# Reading a minibinder's interface with a DUF4878 protein

The surface this binder covers combines helices, strands and neighbouring loops, including the end of the target chain. It belongs to a DUF4878 domain-containing protein from unclassified Planctomycetaceae, and the sequence may represent just one domain.

Target: MRNRKIVFQNNRSLPAAHRWCLWVAILCLLLTGRVGSADEAQSLQATITEGISLLEEKKYEAFLSRLPLPAELDRMRKNRSMEELARTFAKQHADRLLGMLQQIKEQKPQLSDEGRRAEYAVEWRNFSKSKLVFLKIEDRWHLHN

Starting 84-residue minibinder: SANLSEEEFEYYKDILRALFEARGIPVSDEELDEIVASMSDEDVAGLEELGDMFDEIEAQGGPDDPDYYLFLWFANIMLNPFIP

Folding the sequences together gives this model.
Amino acid sequence: MRNRKIVFQNNRSLPAAHRWCLWVAILCLLLTGRVGSADEAQSLQATITEGISLLEEKKYEAFLSRLPLPAELDRMRKNRSMEELARTFAKQHADRLLGMLQQIKEQKPQLSDEGRRAEYAVEWRNFSKSKLVFLKIEDRWHLHN
Amino acid sequence: SANLSEEEFEYYKDILRALFEARGIPVSDEELDEIVASMSDEDVAGLEELGDMFDEIEAQGGPDDPDYYLFLWFANIMLNPFIP
């Protein structure tokens, strides 16, 4: 039997269910609009291509400074330099993420939120239901976690 | 779907429950039943690996580890397939 304790800083005191319901309702209303703009798809494709290129060229600092959501990057940098983060990322995570990005580079995403959210189905050897999610914030696409 | 014993089925439900609770996502027992019942052998292996990642994060000191938020960022990407 595995003893598992997951230590996340989640705000359990918030009425998360109400916020979740509100976001679901907003998403449903937005889904009545047609998305599929060629400009959004081309911008997203360029971001994926850039991410792949950065990882293949082992430019991990550039990758980590560009792809994560800005708030997530700020959390990563709290106690680490970009050079230190890049070293750990290269050792432990980069190859898996590169493989996922390479798999989706010629796929069409499922777009939502007026073209600001994109989902790609991805097959990961350990996760048959895997997907990658991208979120567009201020004209830049980010890998959403 | 994977061929799980009753003990294995409950074990994977417990892992998922802990992961959802850590993210503040409410989940019912019935929802967990549906998720686990739909898991392939590959899904089971992936959930085990995700669990091992979180065990390693905890063994390294959790939030006290300076690489904690990098690990968490990557682990949450892997969790997305299990989020409804």

All structures and outcomes here are computational predictions, and none has been measured experimentally. Each step makes replacements in the baseline, meaning the best binder so far.

## 1. P to G at position 81

This variant is expected to bind more strongly than the starting design, and becomes the baseline. Proline rests against target K129 and S130, whereas glycine only brushes that stretch. The benefit may come from freeing the backbone of this binder loop.

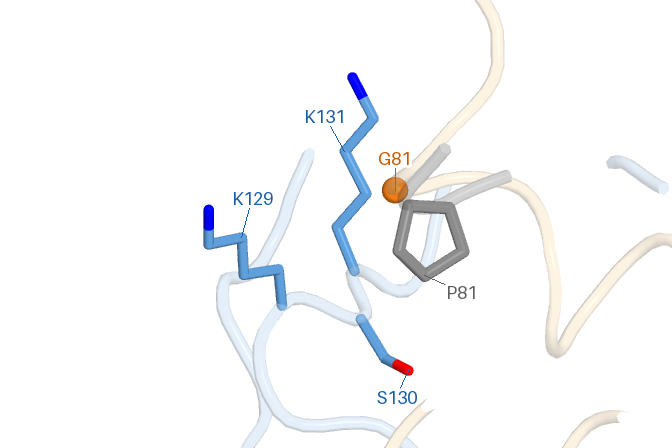
P to G at position 81 beside target K129, S130 and K131, with old side chains gray, new ones orange and target residues blue. The close-ups each come from a single predicted structure, whose polar contacts are dashed; the text counts only contacts that most of the models share.

## 2. F to P at position 71, W to K at 73, G to A at 81

Predicted binding worsens sharply, so the baseline stays. No reliable pose emerges. Binder W73 normally lies against a largely hydrophobic patch including target M76, L97 and L143. A charge there and a proline inside helix 4 are both plausible culprits.

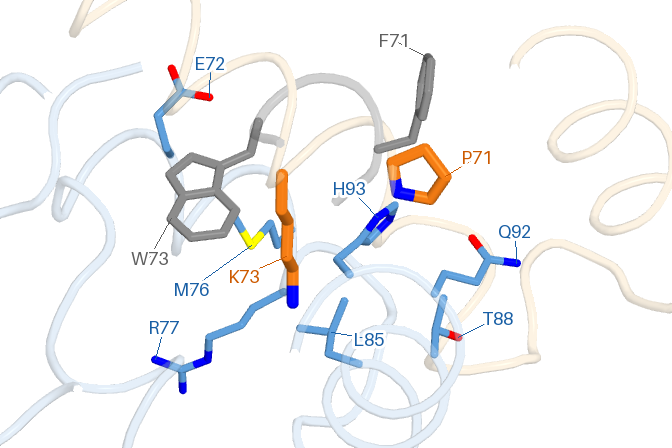
W to K at 73 and F to P at 71, overlaid on the earlier pose near target E72, M76 and H93.

## 3. L to M at position 47, D to Q at 64, L to N at 79

Modelled association is strongly disfavored relative to the baseline, which stands. The variant cannot be placed with confidence. The original residues hardly touch the target, so their contacts do not explain the loss.

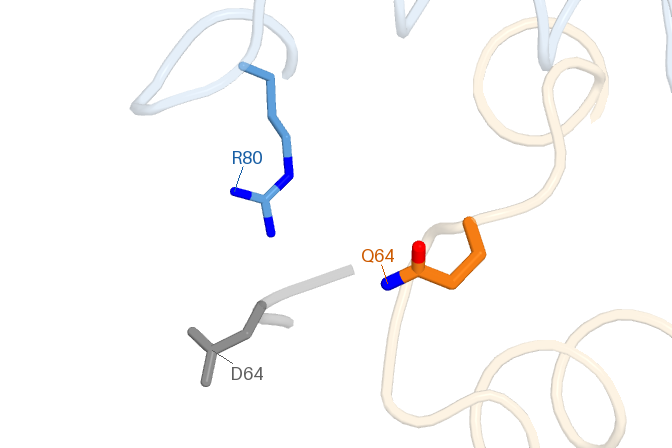
D to Q at 64, overlaid on the earlier pose near target R80.

## 4. G to A at position 51, F to Y at 82

The binder's predicted hold tightens, and both replacements carry forward. Tyrosine keeps the ring contact with target F127, adds packing against K129 and hydrogen-bonds to the S128 and K129 backbone. Binder S38 also gains a bond to target K129. Binder A51 has no stable contact but may steady helix 3, so the credit cannot be assigned.

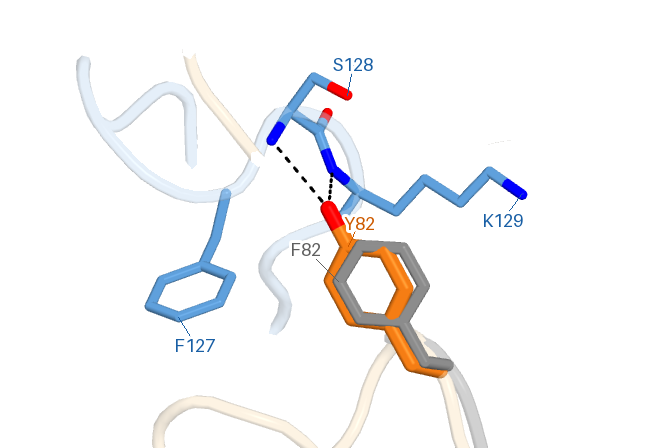
F to Y at 82 beside target F127, S128 and K129.

## 5. F to Y at position 74, Y to Q at 82

In predicted binding, this pair is a step backward and is dropped. Glutamine still meets target F127 but loses the backbone bonds, while binder Y74 keeps target H93 and loses R96. Either loss could matter.

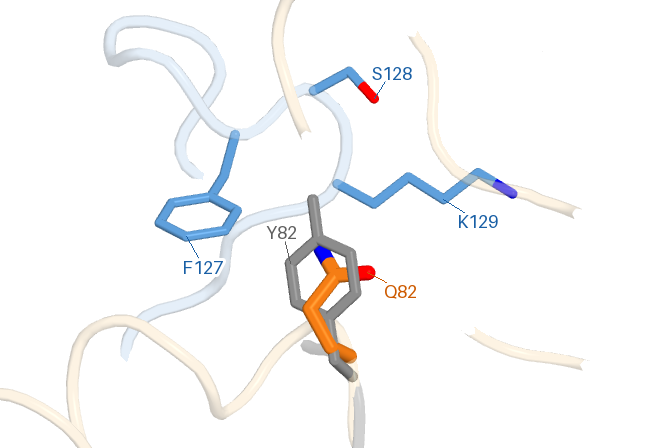
Y to Q at 82 beside target F127, S128 and K129.

## 6. F to V at position 74

This replacement makes computed binding weaker, so phenylalanine stays. Valine touches target H93 but no longer R96. It is probably too short, and its branching near the backbone suits a helix poorly.

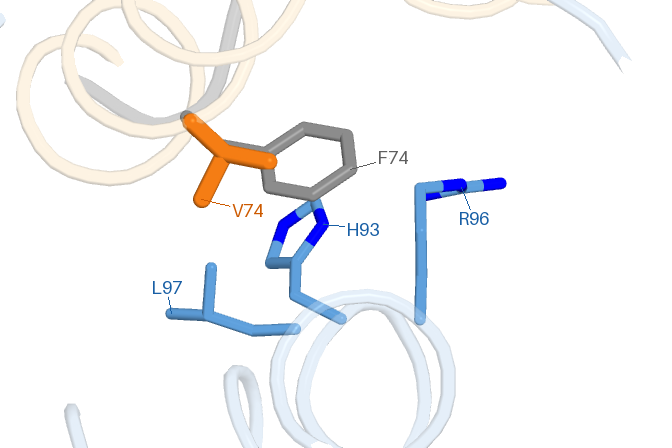
F to V at 74 near target H93, R96 and L97.

## 7. E to L at position 49, W to T at 73

This variant is predicted to bind far more weakly than the baseline and is discarded. It has no dependable pose. Leucine cannot reproduce the salt bridge to target R96, and threonine offers little of tryptophan's broad surface, so both may contribute.

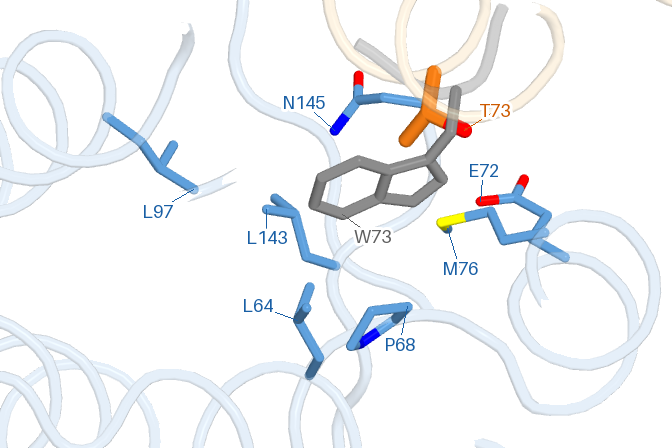
W to T at 73 among target P68, E72, M76, L97 and L143.

## 8. L to I at position 70

Predicted binding holds, and the baseline keeps leucine. Isoleucine retains target M76, L85 and F89, trading T88 and H93 for L64. This patch seems to accept either shape of a similarly sized hydrophobic side chain.

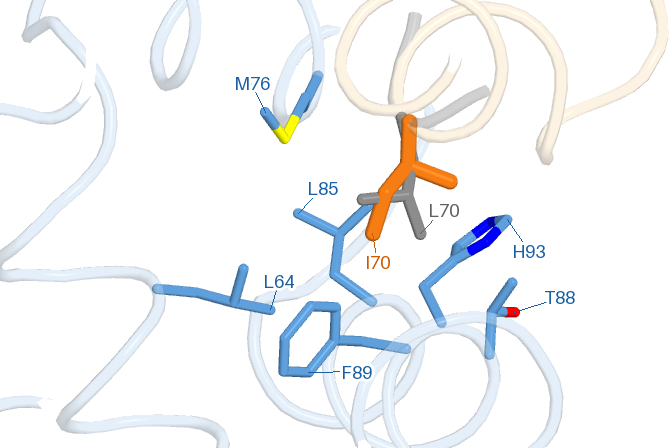
L to I at 70 among target L64, M76, L85 and F89.

## 9. D to S at position 43, N to A at 76, N to A at 80

Computed association is heavily disfavored, leaving the baseline in place. Serine loses aspartate's hydrogen bonds to target S128. Binder A80 loses the bond to target H144's backbone and only grazes V133, while binder A76 still meets target N145. Lost polar anchoring is plausible, but no replacement is isolated.

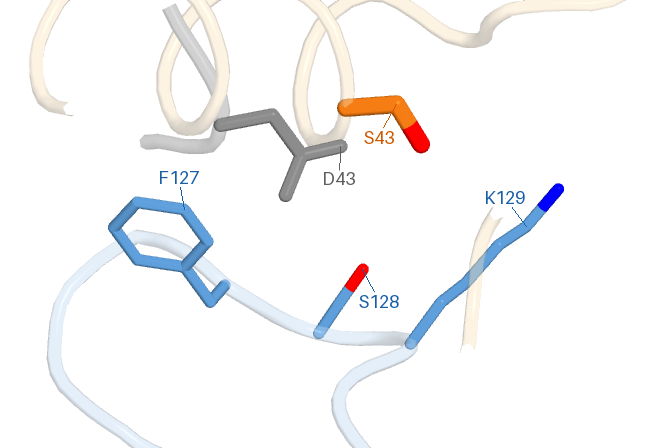
D to S at 43 near target F127, S128 and K129.

## 10. D to W at position 43, P to E at 66, I to K at 77

The modelled hold loosens greatly, and nothing is kept. The pose is uncertain. Lysine brings a charge where isoleucine lay against target L143 and N145, and tryptophan may crowd the target's S128 loop.

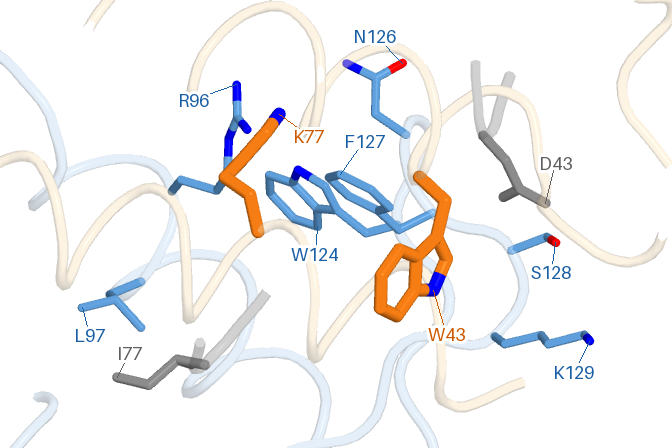
I to K at 77 and D to W at 43, overlaid on the earlier pose near target L97, W124 and S128.

## 11. L to G at position 47, Y to R at 69, F to Y at 74

For predicted binding, this is a large setback, and the baseline stands. Arginine forms a salt bridge with target E72 but sits near the like-charged R75. Glycine may destabilize binder helix 3. Binder Y74 keeps target H93 and R96 this time, though its hydroxyl could still carry a cost.

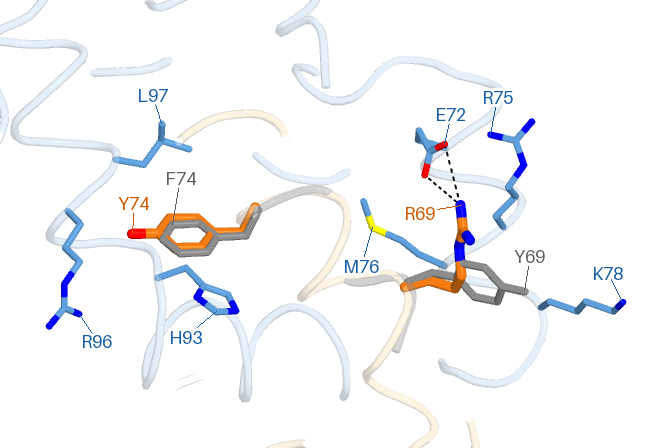
Y to R at 69 and F to Y at 74 near target E72, R75, H93 and R96.

## 12. A to G at position 22, I to E at 25, D to S at 43

Together these make predicted binding stronger, and all carry forward. Unlike alanine, glycine makes backbone hydrogen bonds to target R75 and N145, perhaps by allowing a closer approach. Binder E25 and S43 have no lasting contacts. Binder E42 gains a salt bridge to target K129, while binder E49 loses its bridge to target R96.

The S128 bonds disappear as in step 9, so they are evidently dispensable in this setting.

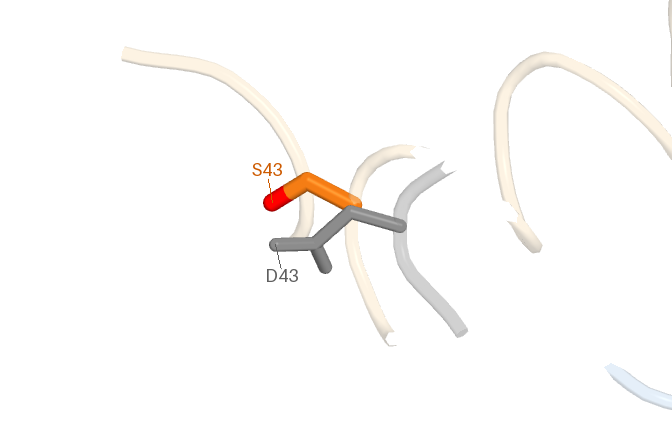
D to S at 43, with the old binder overlaid on the new pose and no target residue close enough to draw.

## 13. P to W at position 66

The tryptophan variant is expected to bind more weakly, so proline stays. Packing against target R80 gives way to a backbone hydrogen bond, and binder D67 loses target T88. New salt bridges elsewhere apparently fail to compensate for disturbing this loop.

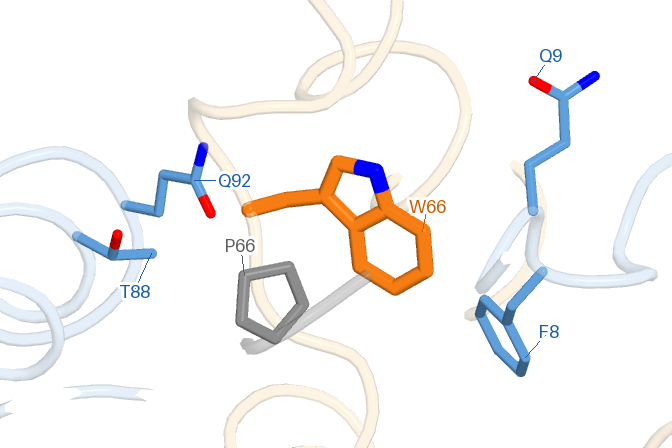
P to W at 66, with the old binder overlaid on the new pose near target F8, Q9, T88 and Q92.

## 14. I to T at position 77

Computed binding worsens greatly, and isoleucine stays. Threonine loses the packing against target L143 and only skims K131, L132 and N145. This lone replacement suggests that the site needs substantial nonpolar bulk.

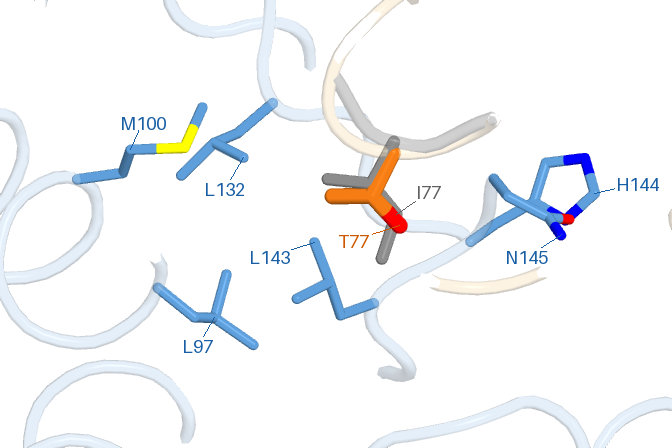
I to T at 77 near target L132, L143 and N145.

## 15. L to A at position 50, P to R at 66, L to F at 70

Predicted association is much less favorable than for the baseline, which remains. Alanine loses target F127, and arginine puts positive charge beside target R80. Phenylalanine keeps leucine's partners, but the pose shifts and binder D67 loses target T88. Any of these could contribute.

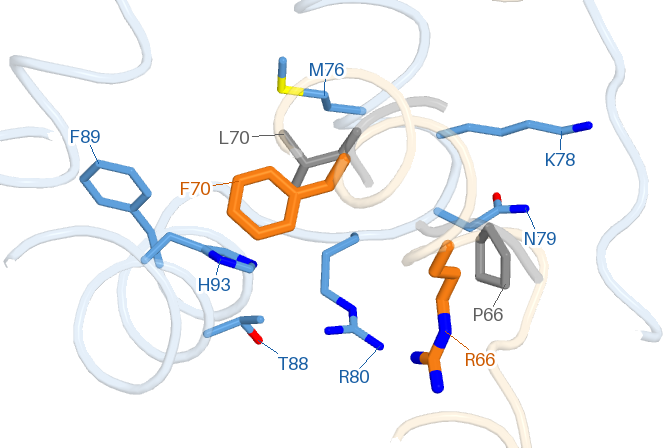
L to F at 70 and P to R at 66, with the old binder overlaid on the new pose near target M76, R80 and F89.

## 16. L to V at position 70, N to Y at 76

The expected grip loosens markedly, and the pair is dropped. Valine keeps target M76 and F89 but loses L85, T88 and H93, suggesting an underfilled patch. Tyrosine still meets target N145, although its bulk may also hurt.

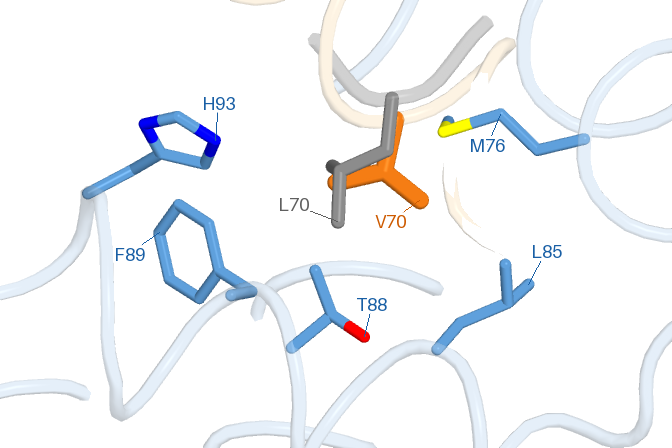
L to V at 70 among target M76, L85, T88, F89 and H93.

## 17. R to K at position 23, F to M at 74

In predicted binding, this pair is an improvement and joins the baseline. Lysine keeps the backbone bond to target R75 and adds packing and a hydrogen bond at N145. Methionine reaches target L97 as well as H93 and R96, perhaps because it bends where a ring cannot. Either or both may help.

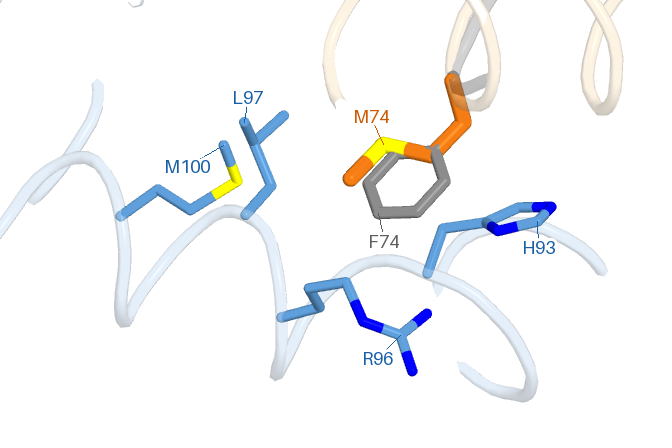
F to M at 74 near target H93, R96, L97 and M100.

## 18. G to A at position 22, M to F at 74

These reversions make modelled binding much weaker and are discarded. Binder positions 22 and 23 lose their hydrogen bonds to target R75 and N145, while phenylalanine trades target L97 for W124. This fits steps 12 and 17 without separating the two effects.

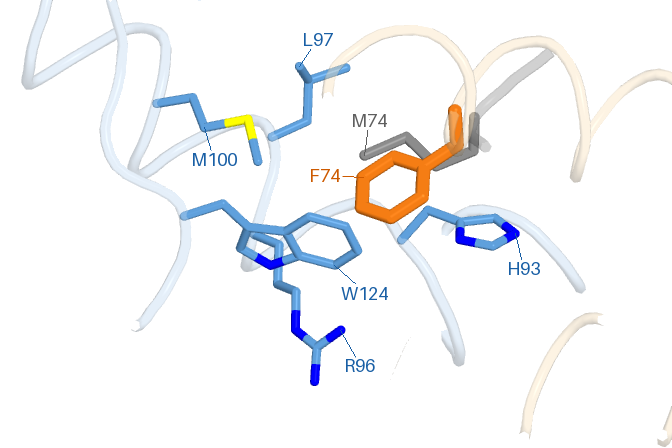
M to F at 74 near target H93, R96, L97 and W124.

## 19. E to K at position 21

This variant is expected to bind on par with the baseline, so glutamate stays. Either side chain only grazes target R75, which probably explains why reversing the charge matters so little.

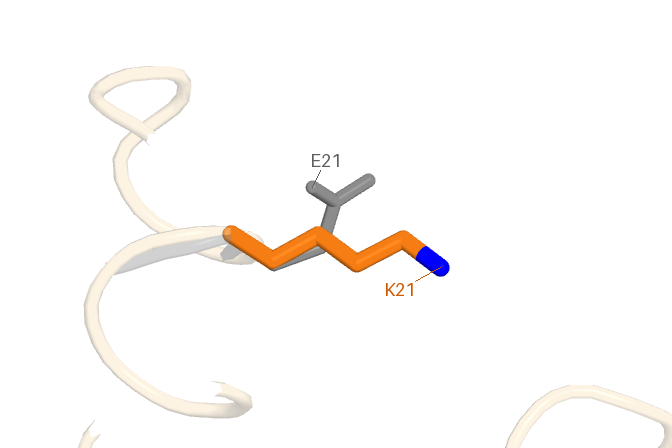
E to K at 21, with no target residue close enough to draw.

## The resulting design and what this target wants

The best design comes from step 17 and is predicted to bind far better than the start, with a confidently modelled interface. It carries G22, K23, E25, S43, A51, M74, G81 and Y82.

Final sequence: SANLSEEEFEYYKDILRALFEGKGEPVSDEELDEIVASMSDESVAGLEELADMFDEIEAQGGPDDPDYYLFLWMANIMLNGYIP

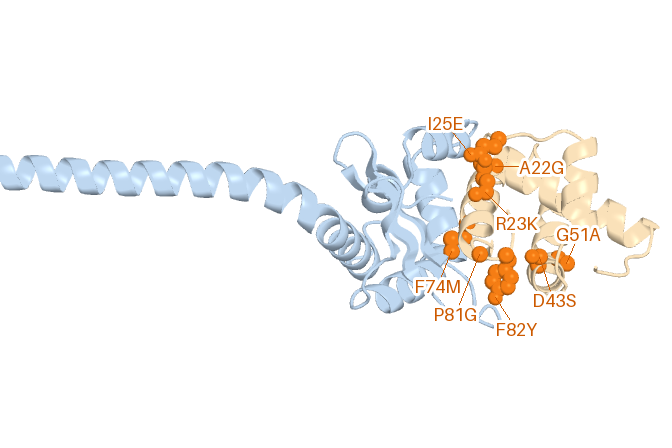
The final complex, with the target pale blue, the binder pale orange and side chains that differ from the start as orange spheres.

The predictions favor a hydrophobic face on binder helix 4: leucine or isoleucine at 70, tryptophan at 73, methionine at 74 and isoleucine at 77, together covering target M76, F89, L97 and L143.

Around that core, they favor binder G22 and K23 bonding to target R75 and N145, and a flexible binder G81 followed by Y82, whose ring and hydroxyl suit the target's F127 to K129 loop. The best model also keeps binder P66 and D67 against target R80, and binder N80 against the target strand at K131.

They disfavor valine at binder position 74, threonine at 77 and tryptophan at 66, each tested alone. Combined replacements also suggest avoiding charges in the hydrophobic face, proline within helix 4, and positive side chains pressed against target R75 or R80.